# A nanobody against a Faecalibacterium DNA-binding protein

The starting design is a 116-residue nanobody that sits on a largely hydrophobic patch of a DNA-binding protein from Faecalibacterium, using all three CDR loops and part of its framework.

Target sequence, possibly one domain of the protein: MIIHEDPSPNSVSSPVSTAKDSRCYTVEDLMEMLLLSRPTVYRLLKQNEFRWFKVSGAYRISKASFEAWLNDGTVERNPAV

Starting design: EVQLVESGGGQVETGGSLRLSCQASGSISRFFILAWFRQRPGKEREFVATILTVLNYPTYGSSVKGRFTISRDNAKSTVYLQMNSLKPEDTAVYYCYAASLRGRSWGQGTQVTVSS

In silico complex, binder last:
């Protein structure tokens, strides 16, 4: 029994959501990191300053996107001088 | 590793004012959170005030809103807490807190005592 892999786009390195734990923060993570209430975190998410999505009813915040947003927001301490 | 050192604590009568300072050993501009917490006698450490620096957005605990003001001076690497209309319930050890992607720092704390 041999399964032949098709090189088509469906079998190629298409993005696979692995949103659980390792690549994403949760709303509770943001509450802890930012010292914000849950409603305030939801309001921040609605501003869409960084990437997030829902998987099976749970919010998932892209760590890479969120951390880039944090870095950009602190870059003013390092102006072009 | 950034060290935080609080100062400005002391004893004051009800209705008085104090200004706390938190001096950092390095730049504070890399921190996305600058905050004050306090621990009242027999209580758990609680949130007092924060600045979410990416938005320059201050928030306050409900028991201190309107009376306390958080601010910062990046050039002096200092965070401040102006405390007005102090009450005996504000008696606590006050801690400076800063968070970056590399880690979190706490100060050693400064005692504030508000006498009746």
């Amino acid at each position: 029994m041999i399964i032949h892999e098709d090189p088509s786009p469906n079998s190629v390195s298409s993005p696979v959501s692995t949103a659980k734990d390792s690549r994403c923060y949760t709303v509770e993570d943001l509450m802890e990191m930012l010292l914000l209430s849950r409603p305030t975190v939801y309001r921040l998410l609605k501003q869409n300053e960084f990437r997030w999505f829902k998987v099976s009813g749970a919010y998932r915040i892209s760590k890479a996107s969120f951390e880039a947003w944090l870095n950009d927001g602190t870059v003013e301490r390092n102006p072009a001088v | 590793e950034v060290q935080l050192v609080e100062s400005g604590g002391g004893q004051v009568e009800t209705g008085g004012s104090l200004r706390l300072s938190c001096q950092a050993s390095g730049s504070i501009s890399r921190f996305f959170i600058l905050a004050w917490f306090r621990q009242r006698p027999g209580k758990e450490r609680e949130f007092v005030a924060t600045i979410l620096t990416v938005l320059n957005y201050p928030t306050y605990g409900s028991s201190v809103k309107g009376r306390f003001t958080i601010s910062r001076d990046n050039a002096k690497s200092t965070v401040y807490l102006q405390m007005n209309s102090l009450k005996p319930e504000d008696t606590a050890v006050y801690y400076c807190y800063a968070a970056s992607l590399r880690g979190r720092s706490w100060g050693q704390g400064t005692q504030v005592t508000v006498s009746s």

Numbering is sequential along each chain and follows no antibody scheme. The binder's I33, F37, T50 and Y97 gather around the target's loop residue L35, while its F32, I33 and L52 meet target L34. Binder V54, L55 and L101 lie against the target helix bearing E67, W69 and L70.

All structures and binding outcomes here come from computation; none has been measured.

## The three CDR loops

The first variant is F32Y/Y57L. In CDR1, F32 rests on target M33, L34 and L70, while Y57 in CDR2 grazes target R43. Put simply, the pair makes the binder stick more tightly in the prediction, and both substitutions are carried forward. Y32 keeps the same partners, L57 has no lasting contact, and binder V54 loses target L70. These contacts do not explain the gain.

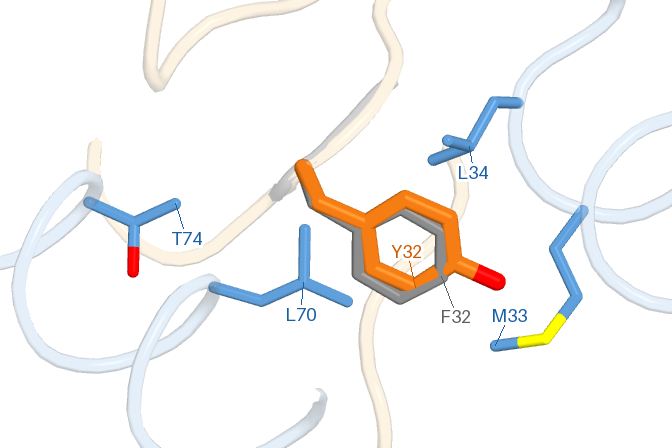
F32Y beside target M33, L34 and L70, with the old binder laid onto the new pose (old side chain gray, new orange, target residues blue). Dashes in these pictures mark polar contacts in a single prediction; the text counts only contacts that most of the models share.

Y32F/L55Q/L101V reverts position 32 and alters L55, which lies against target W69, and L101, which meets target E67. Here predicted binding gets much worse. No reliable binding geometry emerges. Since the starting design accommodates F32, the likelier causes are a polar glutamine beside the target's indole ring and a shorter reach at position 101.

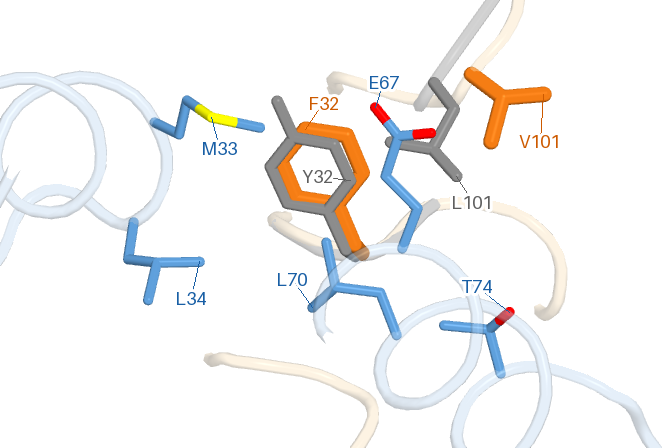
Y32F and L101V laid onto the earlier pose, near target M33, L34, E67 and L70.

In S29L/L52D/V54E, the firmest contact at stake is that of V54 with target W69 and G73. S29 skims target T74 to E76, and L52 skims target L34 and L36. The change is predicted to hurt binding badly. The binder finds no convincing placement, plausibly because carboxylates are costly to strip of water against a hydrophobic surface.

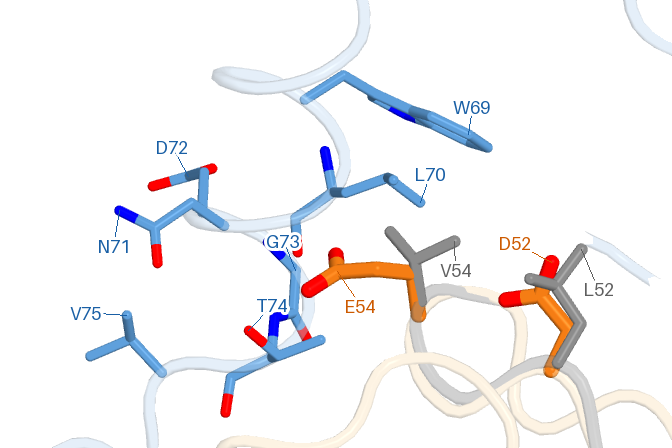
V54E and L52D laid onto the earlier pose, with target W69 through V75.

S29M/T53R/T59K replaces three light contacts: S29 with target T74 to E76, T53 with target G73 and T74, and T59 with target L35 and L36. The binder is expected to stick less tightly. M29 remains marginal, R53 hydrogen-bonds to the backbone of target G73, and K59 meets target L36. However, the pose shifts, binder V54 leaves target G73, and K59 sits near the like charge of target R43, costs that may outweigh the new bond.

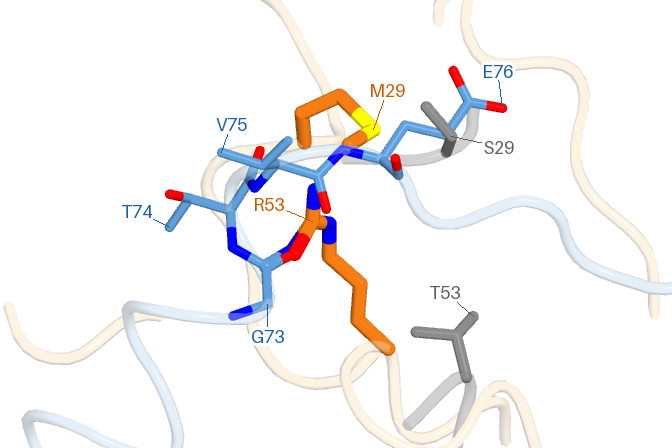
T53R and S29M beside target G73, T74, V75 and E76.

## Facing target L34, L35 and W69

R30L/I33F changes R30, which brushes target T74, and I33, which presses on target L34. With this pair, computed binding gets far worse. The complex cannot be modelled with confidence. A phenyl ring may be too bulky at position 33, though the loss of arginine could also matter.

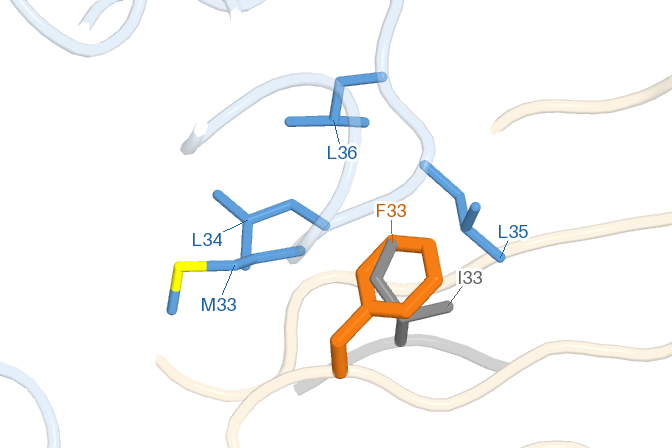
I33F beside target M33, L34, L35 and L36.

I33W/T50W/T59L involves I33 on target L34, T50 on target L35, and T59 at the fringe of target L35 and L36. The change severely hurts predicted binding. No dependable pose results, and two indole rings probably crowd the space that receives the target's leucines.

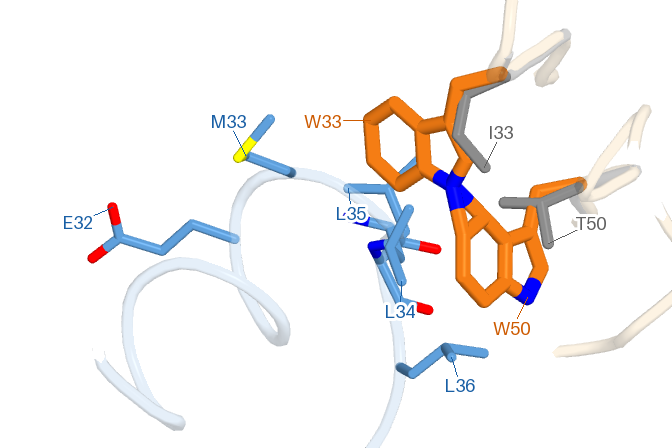
I33W and T50W laid onto the earlier pose, with target E32 through L36.

V54L/L57N/L101F alters V54, against target W69 and G73, and L101, against target E67, along with the unengaged L57. The binder is predicted to stick far less tightly. Its placement becomes uncertain, perhaps because enlarging two residues that face the same target helix prevents a close fit.

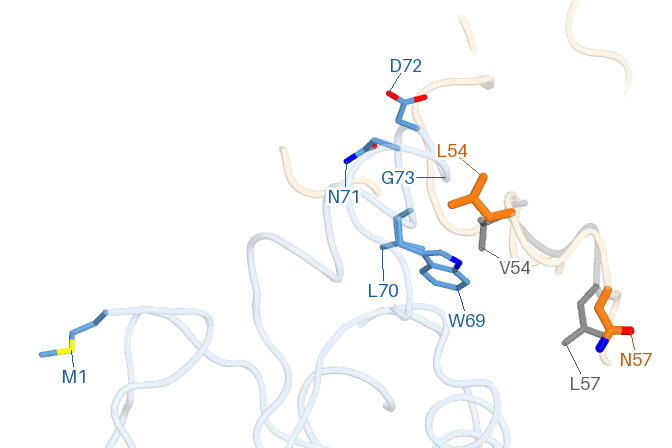
V54L and L57N with target M1 and W69 through G73.

S29L/T50M/V54F puts larger hydrophobic groups in place of S29 near target T74 to E76, T50 on target L35, and V54 on target W69 and G73. Modelled binding gets much worse. There is no trustworthy structure to inspect, but positions 50 and 54 may have little spare room.

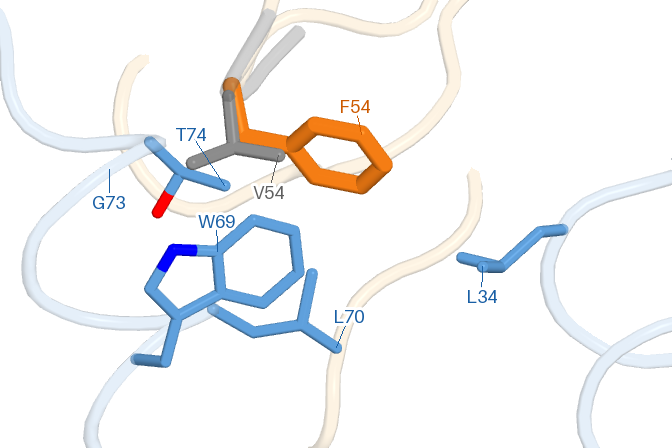
V54F among target L34, W69, L70 and G73.

S29L/R30Y/L52M replaces only glancing contacts, those of S29 and R30 around target T74 and of L52 with target L34 and L36. The change hurts predicted binding. Yet Y30 now rests on target V75, M52 lies against target L34 and W69, and binder V54 regains target L70. The added contacts leave the decline unexplained.

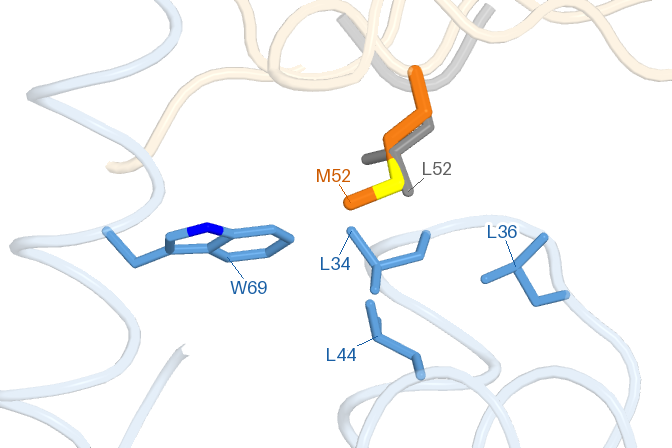
L52M among target L34, L36, L44 and W69.

## The aromatic residues of CDR1

Y32N/Y97L/L101I removes the rings of Y32, on target M33, L34 and L70, and Y97, on target L35, and reshapes L101 beside target E67. In short, the binder is expected to hold much less tightly. No clear pose is found, possibly because smaller side chains cannot cover the target's leucines as broad aromatic faces do.

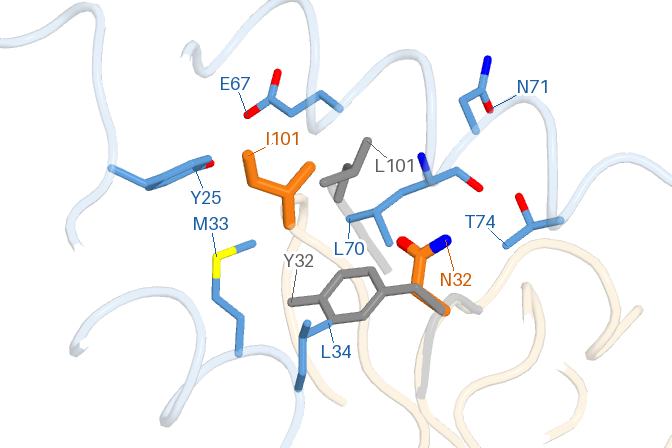
Y32N and L101I laid onto the earlier pose, near target M33, L34, E67 and L70.

Y32F/I33F/V54W alters Y32 and I33, which share target L34, and V54, which meets target W69 and G73. For this combination, predicted binding gets far worse. The binder has no well-defined position. Excess bulk at 33 or 54 seems a likelier cause than the missing hydroxyl at 32.

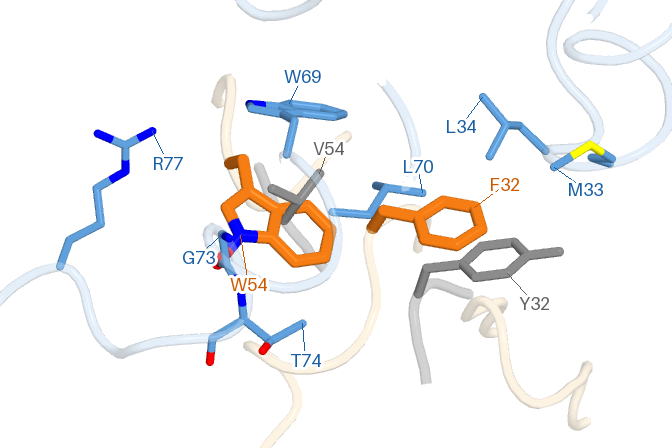
Y32F and V54W with target M33, L34, W69, L70 and G73.

S29T/F31E/T59V concerns the periphery, where S29 and F31 graze target T74 and T59 grazes target L35 and L36. The change greatly hurts computed binding. No credible complex forms in the model, which such faint contacts do not explain. F31 might support the shape of CDR1, or glutamate might be repelled by target E76.

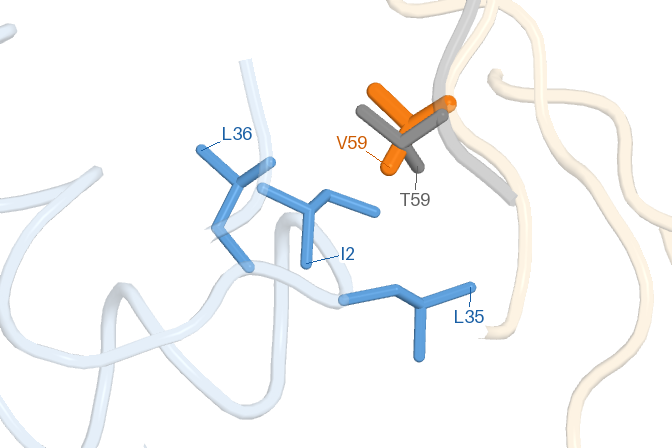
T59V laid onto the earlier pose, with target I2, L35 and L36.

Y32W/T59M/L101K replaces Y32 on target M33, L34 and L70, T59 near target L35 and L36, and L101 on target E67. The binder is predicted to stick much less tightly. Lysine could in principle pair with that glutamate, but no reliable pose supports the idea. Tryptophan may be oversized, or position 101 may need leucine's nonpolar shape.

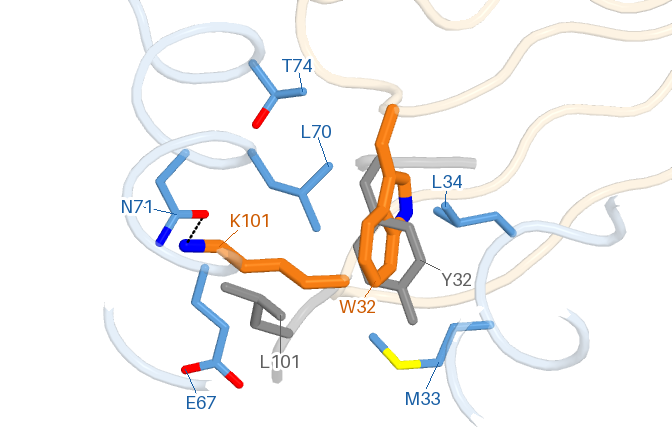
Y32W and L101K with target M33, L34, E67 and L70.

## Position 33 and the rim

In I33N/P58L/G103E, only I33 has a steady partner, target L34. Here predicted binding gets better, and all three substitutions join F32Y/Y57L in the best design so far. N33 hydrogen-bonds to the backbone of target L34 and nestles against target L34 and L35. Binder L52 closes on target L34, while V54 and L101 both reach target L70. A compact amide that satisfies the backbone may let the whole interface settle, although its effect is not separated from those of its companions.

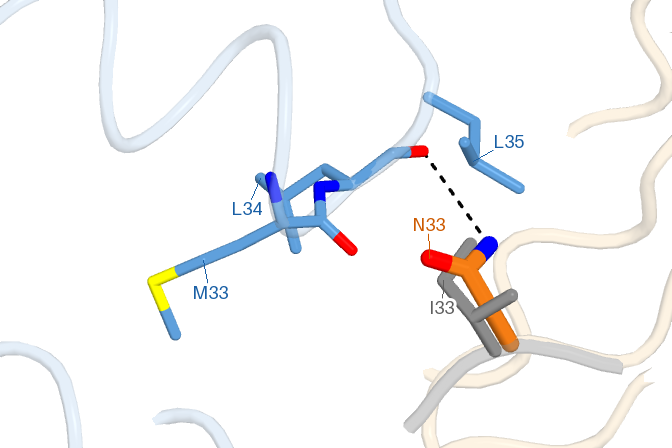
I33N beside target M33, L34 and L35.

S29T/L55I/R104K is a conservative set. S29 now lies against target E76, L55 rests on target W69, and R104 has no stable contact. The change helps predicted binding, and this variant becomes the best design so far. T29 only skims target T74 and E76, I55 only skims target L44 and W69, and binder Y32 loses target M33. These lighter contacts offer no evident reason for the improvement.

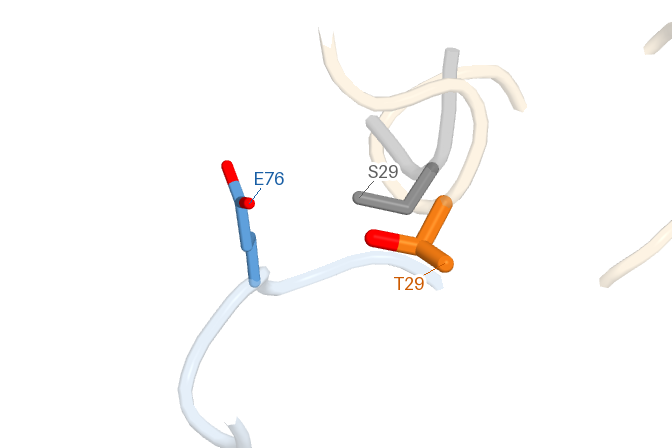
S29T beside target E76.

## CDR3 and position 27

S27R/Y97A changes S27, which has no steady partner, and Y97, which covers target L35. The pair makes the binder stick far less tightly in the model. The pose shifts: R27 forms a salt bridge with target E76, binder N33 gains a hydrogen bond to the backbone of target L35, and binder F47 meets target S37. But A97 scarcely reaches target L35, and binder T50 and L52 lose target L35 and L34, respectively. The new polar bonds apparently cannot repay the lost hydrophobic packing.

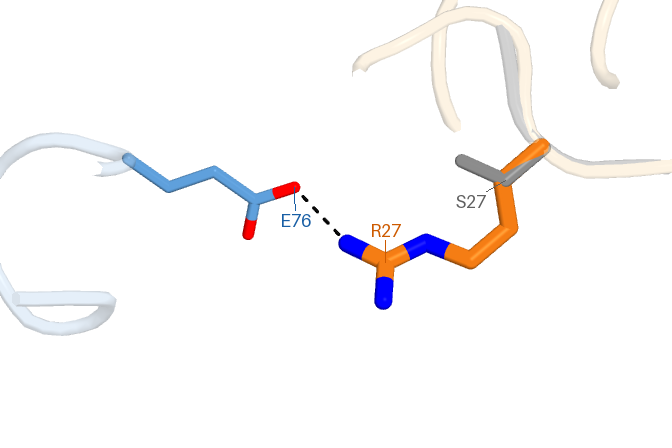
S27R and target E76, with the old binder laid onto the new pose.

S27H/L101Y alters the same free serine together with L101, which spans target E67 and L70. With these substitutions, predicted binding gets much worse. H27 makes no lasting contact, while Y101 keeps target E67 but trades target L70 for N71. Giving up that leucine-to-leucine contact is the likelier cause.

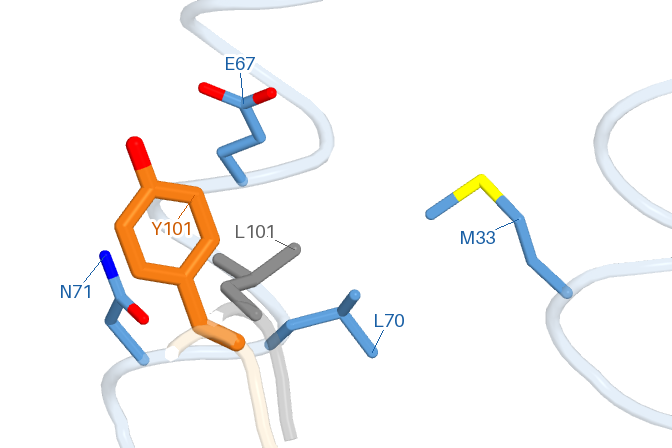
L101Y among target M33, E67, L70 and N71.

S27D/I55V/Y97W replaces the unengaged S27, I55 at the edge of target L44 and W69, and Y97 on target L35. The change hurts computed binding. V55 rests on target W69, W97 still covers target L35, and D27 has no steady partner, so the contacts give no clear cause. Tryptophan may simply fit less well than tyrosine.

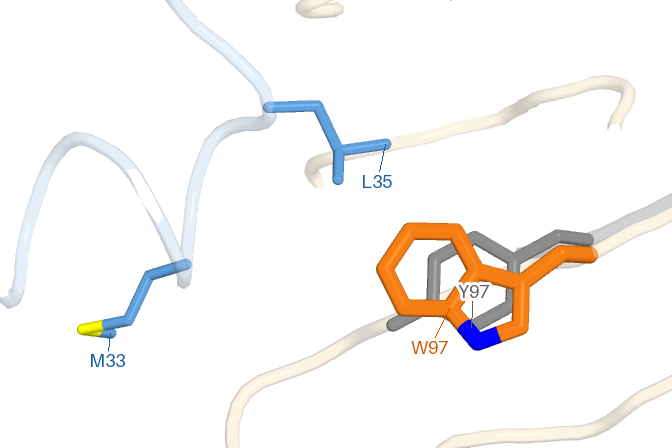
Y97W beside target M33 and L35.

## Position 52 and the edge of CDR1

T29S/F31Y/L52F changes T29 and F31, both brushing target T74, and L52, which sits on target L34. The binder is predicted to stick about as tightly as before, and the substitutions are not kept. S29 regains target E76, Y31 stays peripheral, and F52 spreads across target L34, L36, L44, W69 and L70. Position 52 appears to have room for a ring, though in this combination the wider contact brings no net gain.

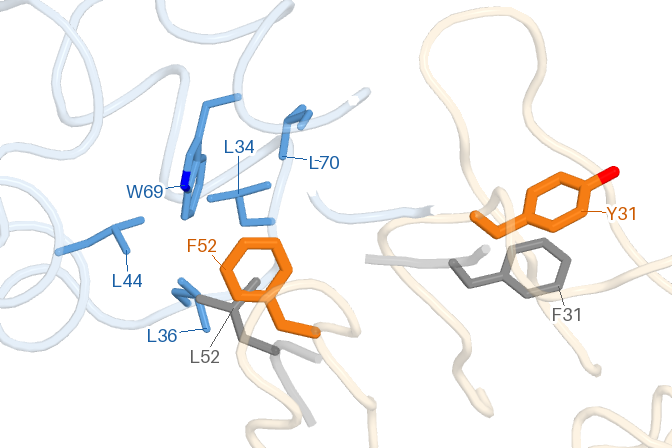
L52F and F31Y with target L34, L36, L44, W69 and L70.

## The interface as a whole

The best design overall combines F32Y/Y57L, I33N/P58L/G103E and S29T/L55I/R104K. Its interface is modelled with confidence, and its predicted binding is far better than that of the starting design.

Final design: EVQLVESGGGQVETGGSLRLSCQASGSITRFYNLAWFRQRPGKEREFVATILTVINLLTYGSSVKGRFTISRDNAKSTVYLQMNSLKPEDTAVYYCYAASLREKSWGQGTQVTVSS

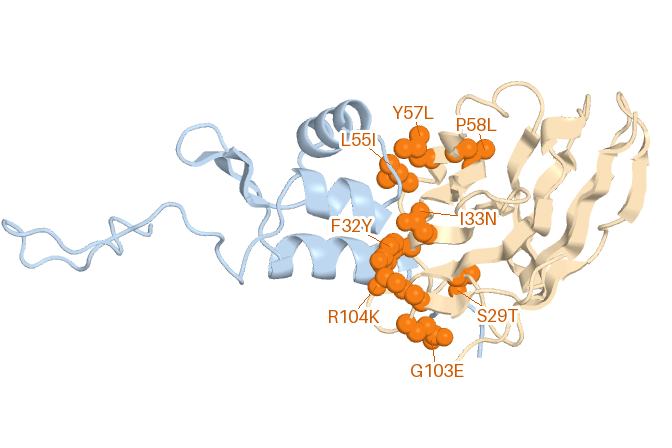
The final complex, with the target pale blue, the binder pale orange and the side chains that differ from the start as orange spheres.

The predictions favor a binder that fits closely around the target's leucines. Binder F37, F47, T50 and Y97 enclose target L35, and binder Y32, N33 and L52 cover target L34. Binder Y32, V54 and L101 converge on target L70, with V54 also meeting target W69 and G73.

Because every variant combines substitutions, the preferences at single binder positions are inferences. They point to tyrosine at 32 and 97, a compact side chain able to hydrogen-bond to the target backbone at 33, small residues such as threonine at 50 and valine at 54, and leucine at 101. Position 52 suits a hydrophobic residue and seems more tolerant of size.

The predictions disfavor extra bulk at 33, 50 and 54, acidic groups against the hydrophobic patch, and replacement of L101 or T59. New salt bridges and hydrogen bonds at the rim appear to be a poor trade when the central packing loosens.